Client: The target is a DUF3347 domain-containing protein from Chryseobacterium, possibly just one domain of it.

Target sequence: MPLPATPDTSIGKNAGETATGGFSIAPIVADYLSLKNALVSDDANAAADAGKKLFATLNKVDMKTVPADNHKKYMDITDDIKENAEHIGDNAGKIDHQREHLASLSEDISDLITLFGSPQALYQDHCPMFNDGKGAIWLSESKAIKNPYYGSKMITCGMVEKTFN

Starting minibinder sequence: VLSMAEKLIEKLDRYAEENDLSAEEKDAIRKLKKFLKNLDEKGASDDYMQRYFDSFMNSLRALVKSRQ

The predicted pose of the binder on its target:
């Protein structure tokens, strides 16, 4: 059997690219869900800790693992996620400010999931009251409505508007 | 003849008159009324508006009951 030049050339190129094909947004989604759940519980300190963890997770992503076709969109979305996560992390004890950033963060997480596919079943929920009645979304691992914008004040207020599988 | 949004807003107003609500709960009602008006202007279905109203009222009634 002749050793075709294809295996040595392809292995060099494809091995590098296939070795990076393990990219997953699952750690980002998991950190987001921890942050969202802290705000469901009215826990600004836990939300700040989760925001710092999300920021750190995003800084650990090796851009070589992200599919090249999506680098610009990925960077645009995750730059916004980092900014909101940082502000949430910097605002321990200021839950109203954290909830303002959660609204923007949740939109970016929805965009990220739409771009790369959902790593798990997720429900996109909508709060009709937040932002002076303009509303805001969040993502949840559960069908049960637990509102992170109001926590105990209006815990079941909201509606599932979209499902990711 | 009242639209669904107007009917739901009347129900919110009547509930606020009949119950001793916190300032925060009154503000939440004001925000929901604004949301329902916006949905009506955008042509949302009656069922869609009703579902939001029901979700809101389930939460509000539970809060009021917890104070009794």
């Amino acid at each position: 059997m002749p050793l075709p030049a294809t295996p040595d050339t392809s292995i060099g190129k494809n091995a590098g690219e296939t070795a990076t094909g393990g990219f997953s947004i699952a750690p980002i989604v998991a950190d987001y869900l921890s942050l969202k759940n802290a705000l469901v519980s009215d826990d600004a300190n836990a939300a700040a800790d989760a925001g710092k963890k999300l920021f750190a997770t995003l800084n650990k992503v090796d851009m070589k693992t992200v599919p090249a076709d999506n680098h610009k969109k990925y960077m645009d979305i995750t730059d916004d996620i980092k900014e909101n996560a940082e502000h949430i992390g910097d605002n321990a004890g200021k839950i109203d400010h954290q909830r303002e950033h959660l609204a923007s963060l949740s939109e970016d997480i929805s965009d990220l999931i739409t771009l790369f596919g959902s790593p798990q079943a997720l429900y996109q929920d909508h709060c009709p009251m937040f932002n002076d009645g303009k509303g805001a979304i969040w993502l949840s691992e559960s069908k049960a409505i637990k509102n992170p914008y109001y926590g105990s004040k209006m815990i079941t207020c909201g509606m599932v508007e979209k499902t990711f599988n | 003849v009242l639209s669904m949004a107007e009917k739901l807003i009347e129900k919110l107003d009547r509930y606020a008159e009949e119950n001793d609500l916190s300032a925060e709960e009154k503000d939440a009602i004001r925000k929901l009324k604004k949301f329902l008006k916006n949905l009506d202007e955008k042509g949302a279905s009656d069922d869609y508006m009703q579902r939001y109203f029901d979700s809101f009222m389930n939460s509000l009634r539970a809060l009021v009951k917890s104070r009794q």

Consultant: All structures and binding effects here are computed rather than measured, so they may be mistaken.

Client: In the binder's second helix, K31 lies against the target's M129 and D132. Do the predictions support taking K to I at position 31 into affinity maturation?

Consultant: It is optional; predicted binding seems unaffected. I31 keeps M129 and trades D132 for G133, while the binder's R30 and K34 lose their salt bridges to D132. Fresh contacts with the target's I155 may offset such losses. The starting design remains the parent sequence.

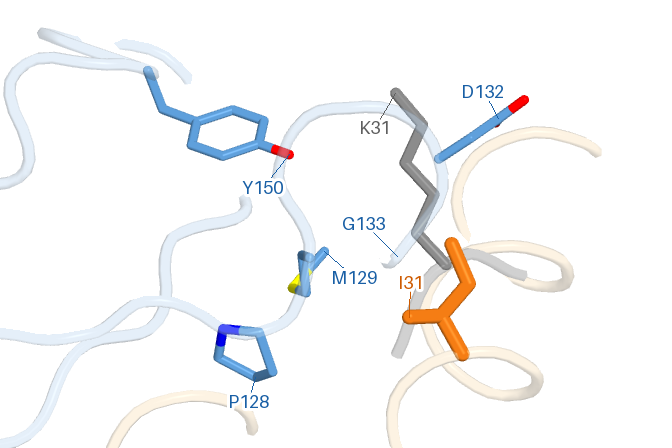
K to I at position 31 near the target's M129, D132 and G133, with the old side chain gray, the new one orange and target residues blue. These views use one predicted model apiece and draw its polar contacts as dashes; only those that persist from model to model count as bonds in the text.

Client: Next door, the binder's L32 rests on the target's P128. With L to F at position 32, is the variant predicted to bind more strongly or more weakly than the parent sequence?

Consultant: Much more strongly, and it becomes the parent sequence. F32 has the same partner, P128, so the contacts alone don't explain the gain. Aromatic rings often stack well against proline, and a broad, flat face may cover it better than leucine does.

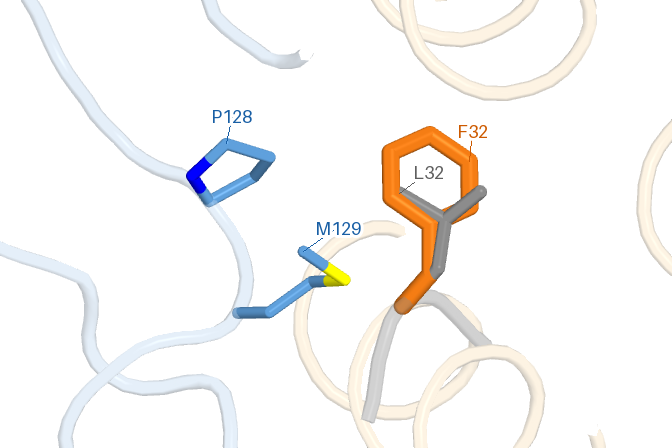
L to F at position 32, beside the target's P128 and M129.

Client: A28, on the same binder helix, only grazes the target's M129. Does A to F at position 28 reduce predicted binding?

Consultant: No, it increases it greatly, and the edit is carried forward. F28 reaches the target's M129, Y150 and M154, probably filling a hydrophobic space that alanine leaves empty. On the binder's third helix, S55 gains a hydrogen bond to the backbone of target T156, while S59 loses its packing there.

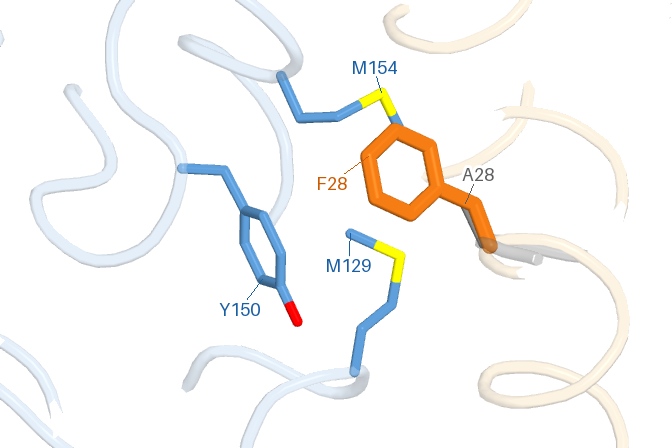
A to F at position 28, with the target's M129, Y150 and M154.

Client: Y48, in the binder's third helix, touches the target's E161 and hydrogen-bonds to it. Does Y to K at position 48 give better predicted affinity than the parent sequence has?

Consultant: No, about equal affinity, so Y48 stays. K48 forms a salt bridge with E161 and leans on the target's M159, although the binder's S55 loses its bond to T156. One favorable partner for the glutamate seems to substitute for another.

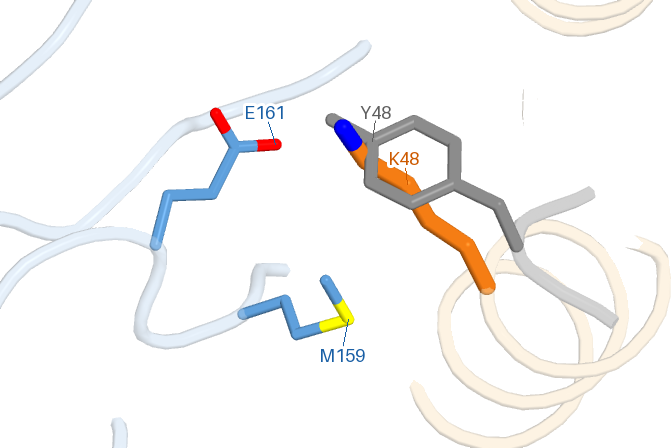
Y to K at position 48, near the target's M159 and E161.

Client: Farther along that helix, L63 sits against the target's K153. Is the modelled interaction likely to be reinforced by L to Y at position 63?

Consultant: Yes, likely reinforced, and this variant is the new parent sequence. Y63 still meets K153, and a ring may suit the lysine's long chain and positive tip. The binder's F28 now also reaches K153, F35 reaches G133, and S59 hydrogen-bonds to the backbone of M154, so some of the benefit may come from a closer overall fit.

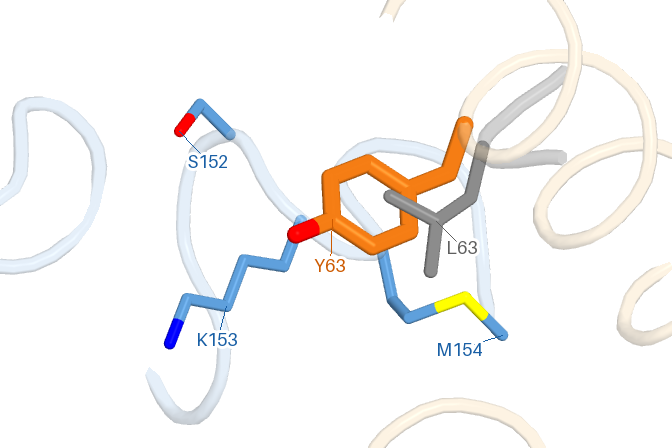
L to Y at position 63, alongside the target's S152, K153 and M154.

Client: F56, in the middle of the binder's third helix, nestles among the target's M129, M154 and C157. Should F to E at position 56 go into the maturation round?

Consultant: No; it seems to undermine predicted binding severely. The variant has no reliable modelled placement on the target, so its contacts can't be described. Losing the ring and putting a charge among nonpolar, sulfur-containing side chains is probably costly.

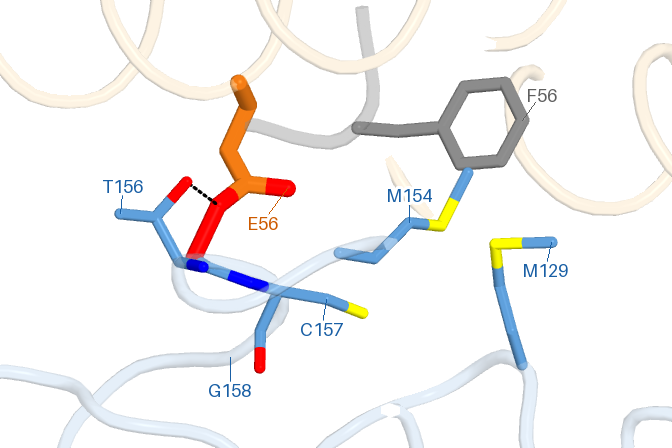
F to E at position 56, with the target's M129, M154 and C157.

Client: Starting again from F56 against those same target residues, does F to W at position 56 make a stronger or a weaker predicted binder?

Consultant: A far weaker one. W56 keeps M129 and M154 but misses C157. The binder's Y52 gains contacts, yet F28 loses K153, F35 loses G133, and Y48 loses its hydrogen bond to E161. The larger ring may fit poorly and shift its neighbors. F56 is retained.

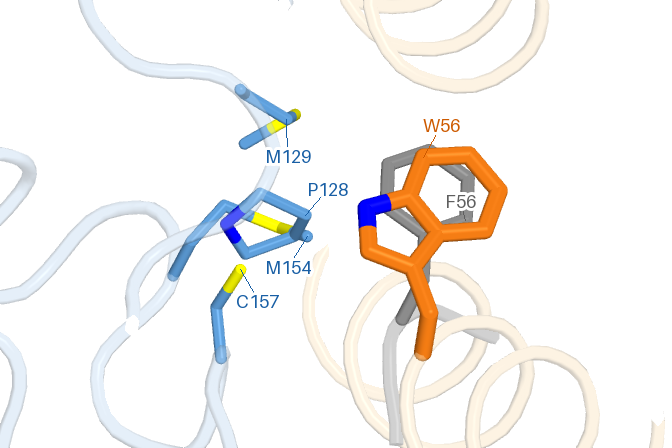
F to W at position 56, near the target's P128, M129, M154 and C157.

Client: Back on the second helix, the binder's R30 makes a salt bridge with the target's D132. Is R to N at position 30 expected to reduce binding?

Consultant: No, predicted binding holds, even though N30 makes no lasting contact with the target. The bridge probably contributes little, as is common for charge pairs exposed to water, and the binder's K34 can also pair with D132. The parent sequence is unchanged.

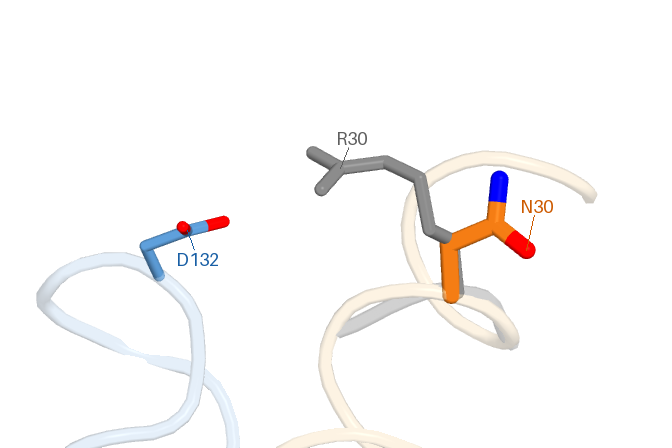
R to N at position 30, shown with the target's D132.

Client: The parent sequence has F56 contacting the target's M129, M154 and C157. Does F to L at position 56 improve computed affinity?

Consultant: No, computed affinity is much poorer, and how this variant sits on the target is uncertain. Leucine is hydrophobic, so that property alone is evidently insufficient. With glutamate and tryptophan also faring badly, the site appears to need phenylalanine's particular size and shape.

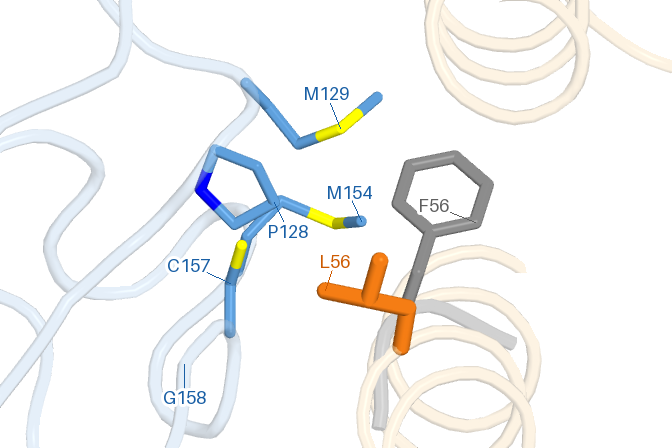
F to L at position 56, with the target's M129, M154, C157 and G158.

Client: The binder's S55 hydrogen-bonds to the target backbone at T156 and G158. Is S to T at position 55 likely to reinforce the interaction?

Consultant: No, the prediction leaves it as is, and S55 stays. Threonine preserves the hydroxyl and both hydrogen bonds. Its extra methyl group allows some packing against G158, apparently too little to matter.

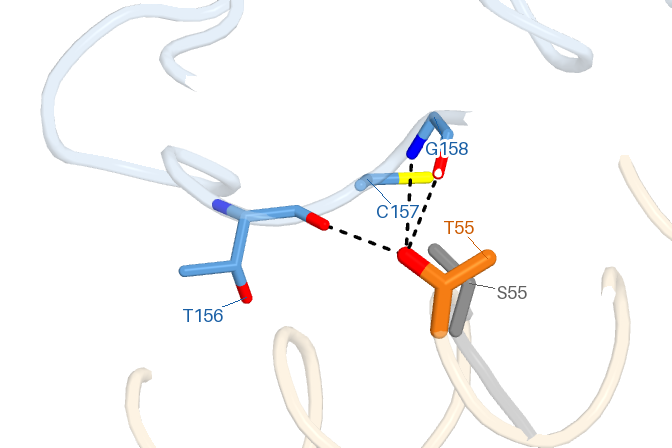
S to T at position 55, beside the target's T156, C157 and G158.

Client: Returning to the binder's Y48, which touches and hydrogen-bonds to the target's E161, is Y to E at position 48 worth including in maturation?

Consultant: No; it seems to weaken binding in the model. E48 gives up the hydrogen bond and puts a negative charge close to E161. Repulsion is a plausible cause, since positively charged lysine is tolerated in the same place.

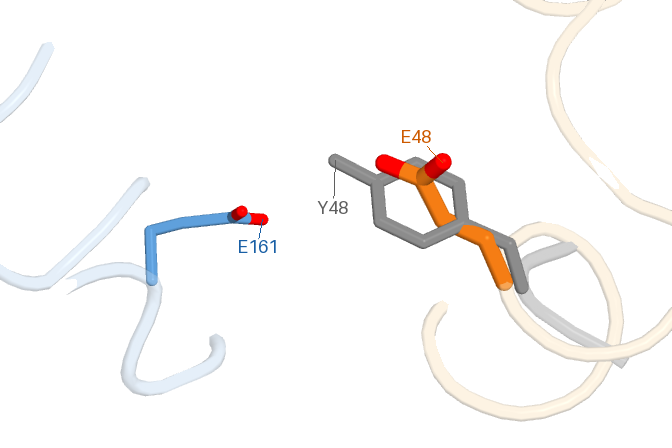
Y to E at position 48, next to the target's E161.

Client: One turn along, the binder's Y52 hydrogen-bonds to the target's H126 and E161 and lies across P128 and M159. Which better describes the variant with Y to T at position 52, a stronger predicted binder or a weaker one?

Consultant: A much weaker one. T52 makes neither hydrogen bond and only brushes P128 and M159. The binder's Y48 also loses hold of E161, and S59 loses a bond to the T156 backbone. Threonine has a hydroxyl, but likely lacks the reach and surface to replace tyrosine.

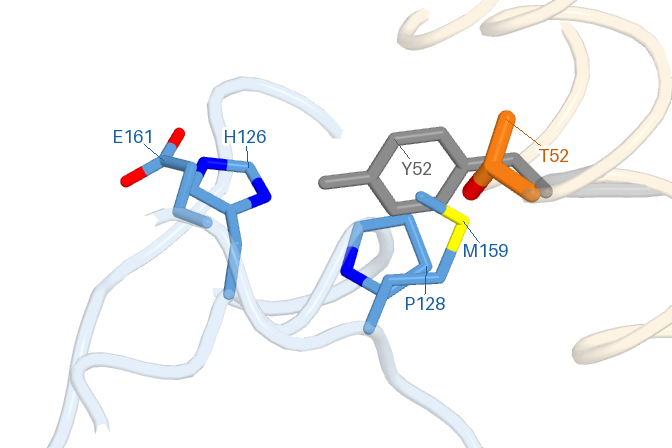
Y to T at position 52, with the target's H126, P128, M159 and E161.

Client: E24, in the binder's second helix, lies along the target's K153 and forms a salt bridge with it. Does E to D at position 24 lower predicted binding?

Consultant: No, it holds steady. The shorter aspartate keeps the salt bridge and gives up the packing, which suggests that packing adds little. The parent sequence keeps E24.

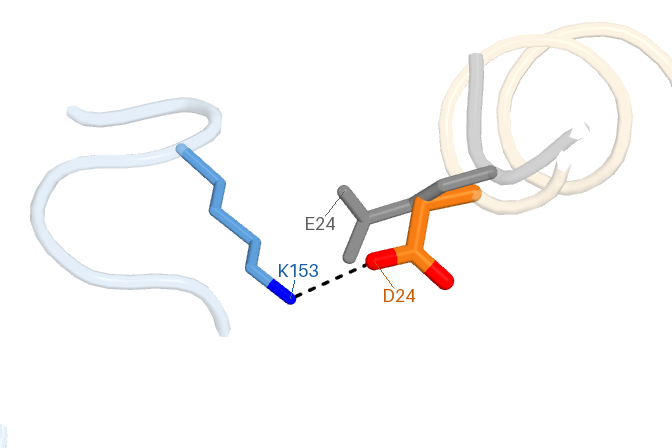
E to D at position 24, near the target's K153.

Client: The binder's K31 still touches the target's M129 and D132. Does K to L at position 31 give better modelled affinity?

Consultant: No, about the same, so the edit is not adopted. L31 contacts both residues just as lysine does. Together with the isoleucine result, this suggests that an aliphatic chain is enough and the positive charge is dispensable.

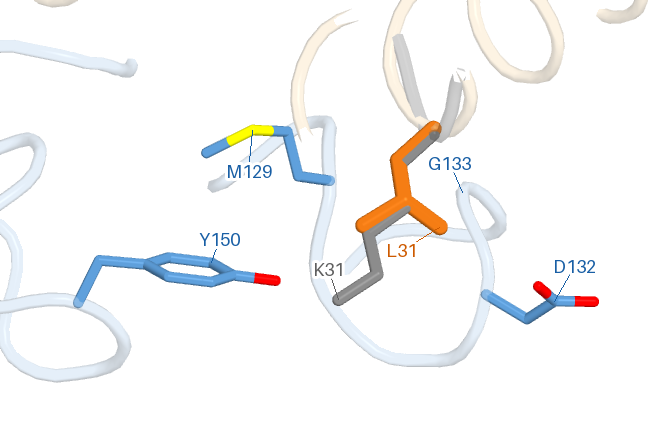
K to L at position 31, with the target's M129, D132, G133 and Y150.

Client: With that same K31 against the target's M129 and D132, is the interaction likely to be reinforced by K to F at position 31?

Consultant: No, the prediction is that it is undermined. F31 keeps both partners, but the binder's F35 loses contact with G133. A rigid ring may crowd a spot that accommodates lysine, isoleucine and leucine, though the contacts offer only weak evidence.

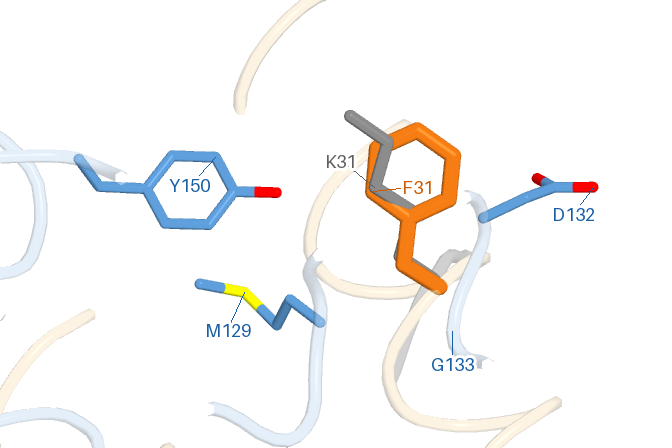
K to F at position 31, near the target's M129, D132, G133 and Y150.

Client: The binder's F28 now contacts the target's M129, Y150, K153 and M154. Should F to E at position 28 enter the maturation round?

Consultant: No; expected binding falls sharply. E28 touches and hydrogen-bonds to Y150 but loses the other partners, and the binder's K34, F35 and S59 lose contacts too. Although F32 picks up M129, neither that nor the new hydrogen bond seems to repay the lost hydrophobic packing.

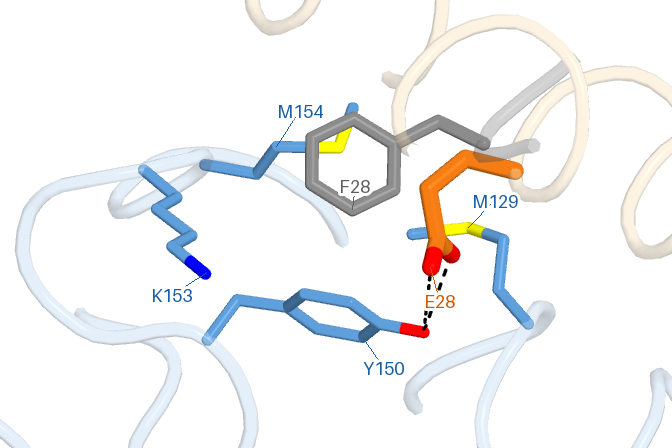
F to E at position 28, with the target's M129, Y150, K153 and M154.

Client: The binder's S55 has its hydrogen bonds to the target backbone at T156 and G158. Does S to A at position 55 make a stronger or a weaker predicted binder than the parent sequence?

Consultant: Neither; it is predicted to bind equivalently, and S55 stays. A55 only skims T156, C157 and G158, and the binder's F35 loses G133. The hydrogen bonds appear dispensable, perhaps because they merely replace bonds to water.

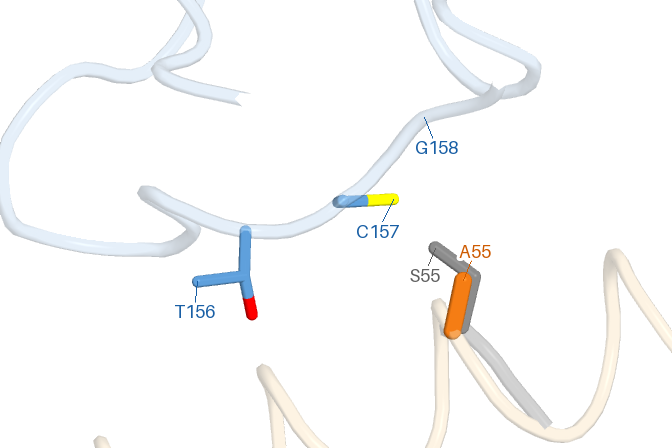
S to A at position 55, alongside the target's T156, C157 and G158.

Client: Which design comes out best overall?

Consultant: The one combining L to F at position 32, A to F at position 28 and Y in place of L at position 63. It is predicted to bind far better than the start, with a confidently modelled interface.

Its sequence is: VLSMAEKLIEKLDRYAEENDLSAEEKDFIRKFKKFLKNLDEKGASDDYMQRYFDSFMNSLRAYVKSRQ

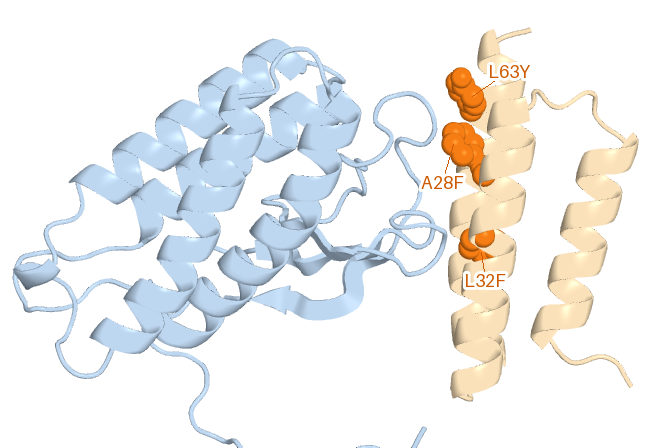
The final complex, with the target pale blue, the binder pale orange and the side chains that differ from the start as orange spheres.

Client: What does this target want from a binder?

Consultant: The predictions favor well-fitted aromatic rings over a largely hydrophobic loop surface. Binder positions 28, 32, 52 and 56 carry the interface. Phenylalanine suits 28, against the target's M129, Y150 and M154; 32, against P128; and 56, among M129, M154 and C157. Tyrosine at 52 combines packing with hydrogen bonds to the target's H126 and E161, and tyrosine at 63 adds support at K153.

Other binder positions look more forgiving. Position 24 accepts either acid, 30 can lose its charge, 31 takes lysine, isoleucine or leucine, 48 takes tyrosine or lysine, and 55 takes serine, threonine or alanine. The predictions argue against glutamate at 28, 48 or 56, shortening 52 to threonine, phenylalanine at 31, and replacing F56 with either smaller leucine or larger tryptophan.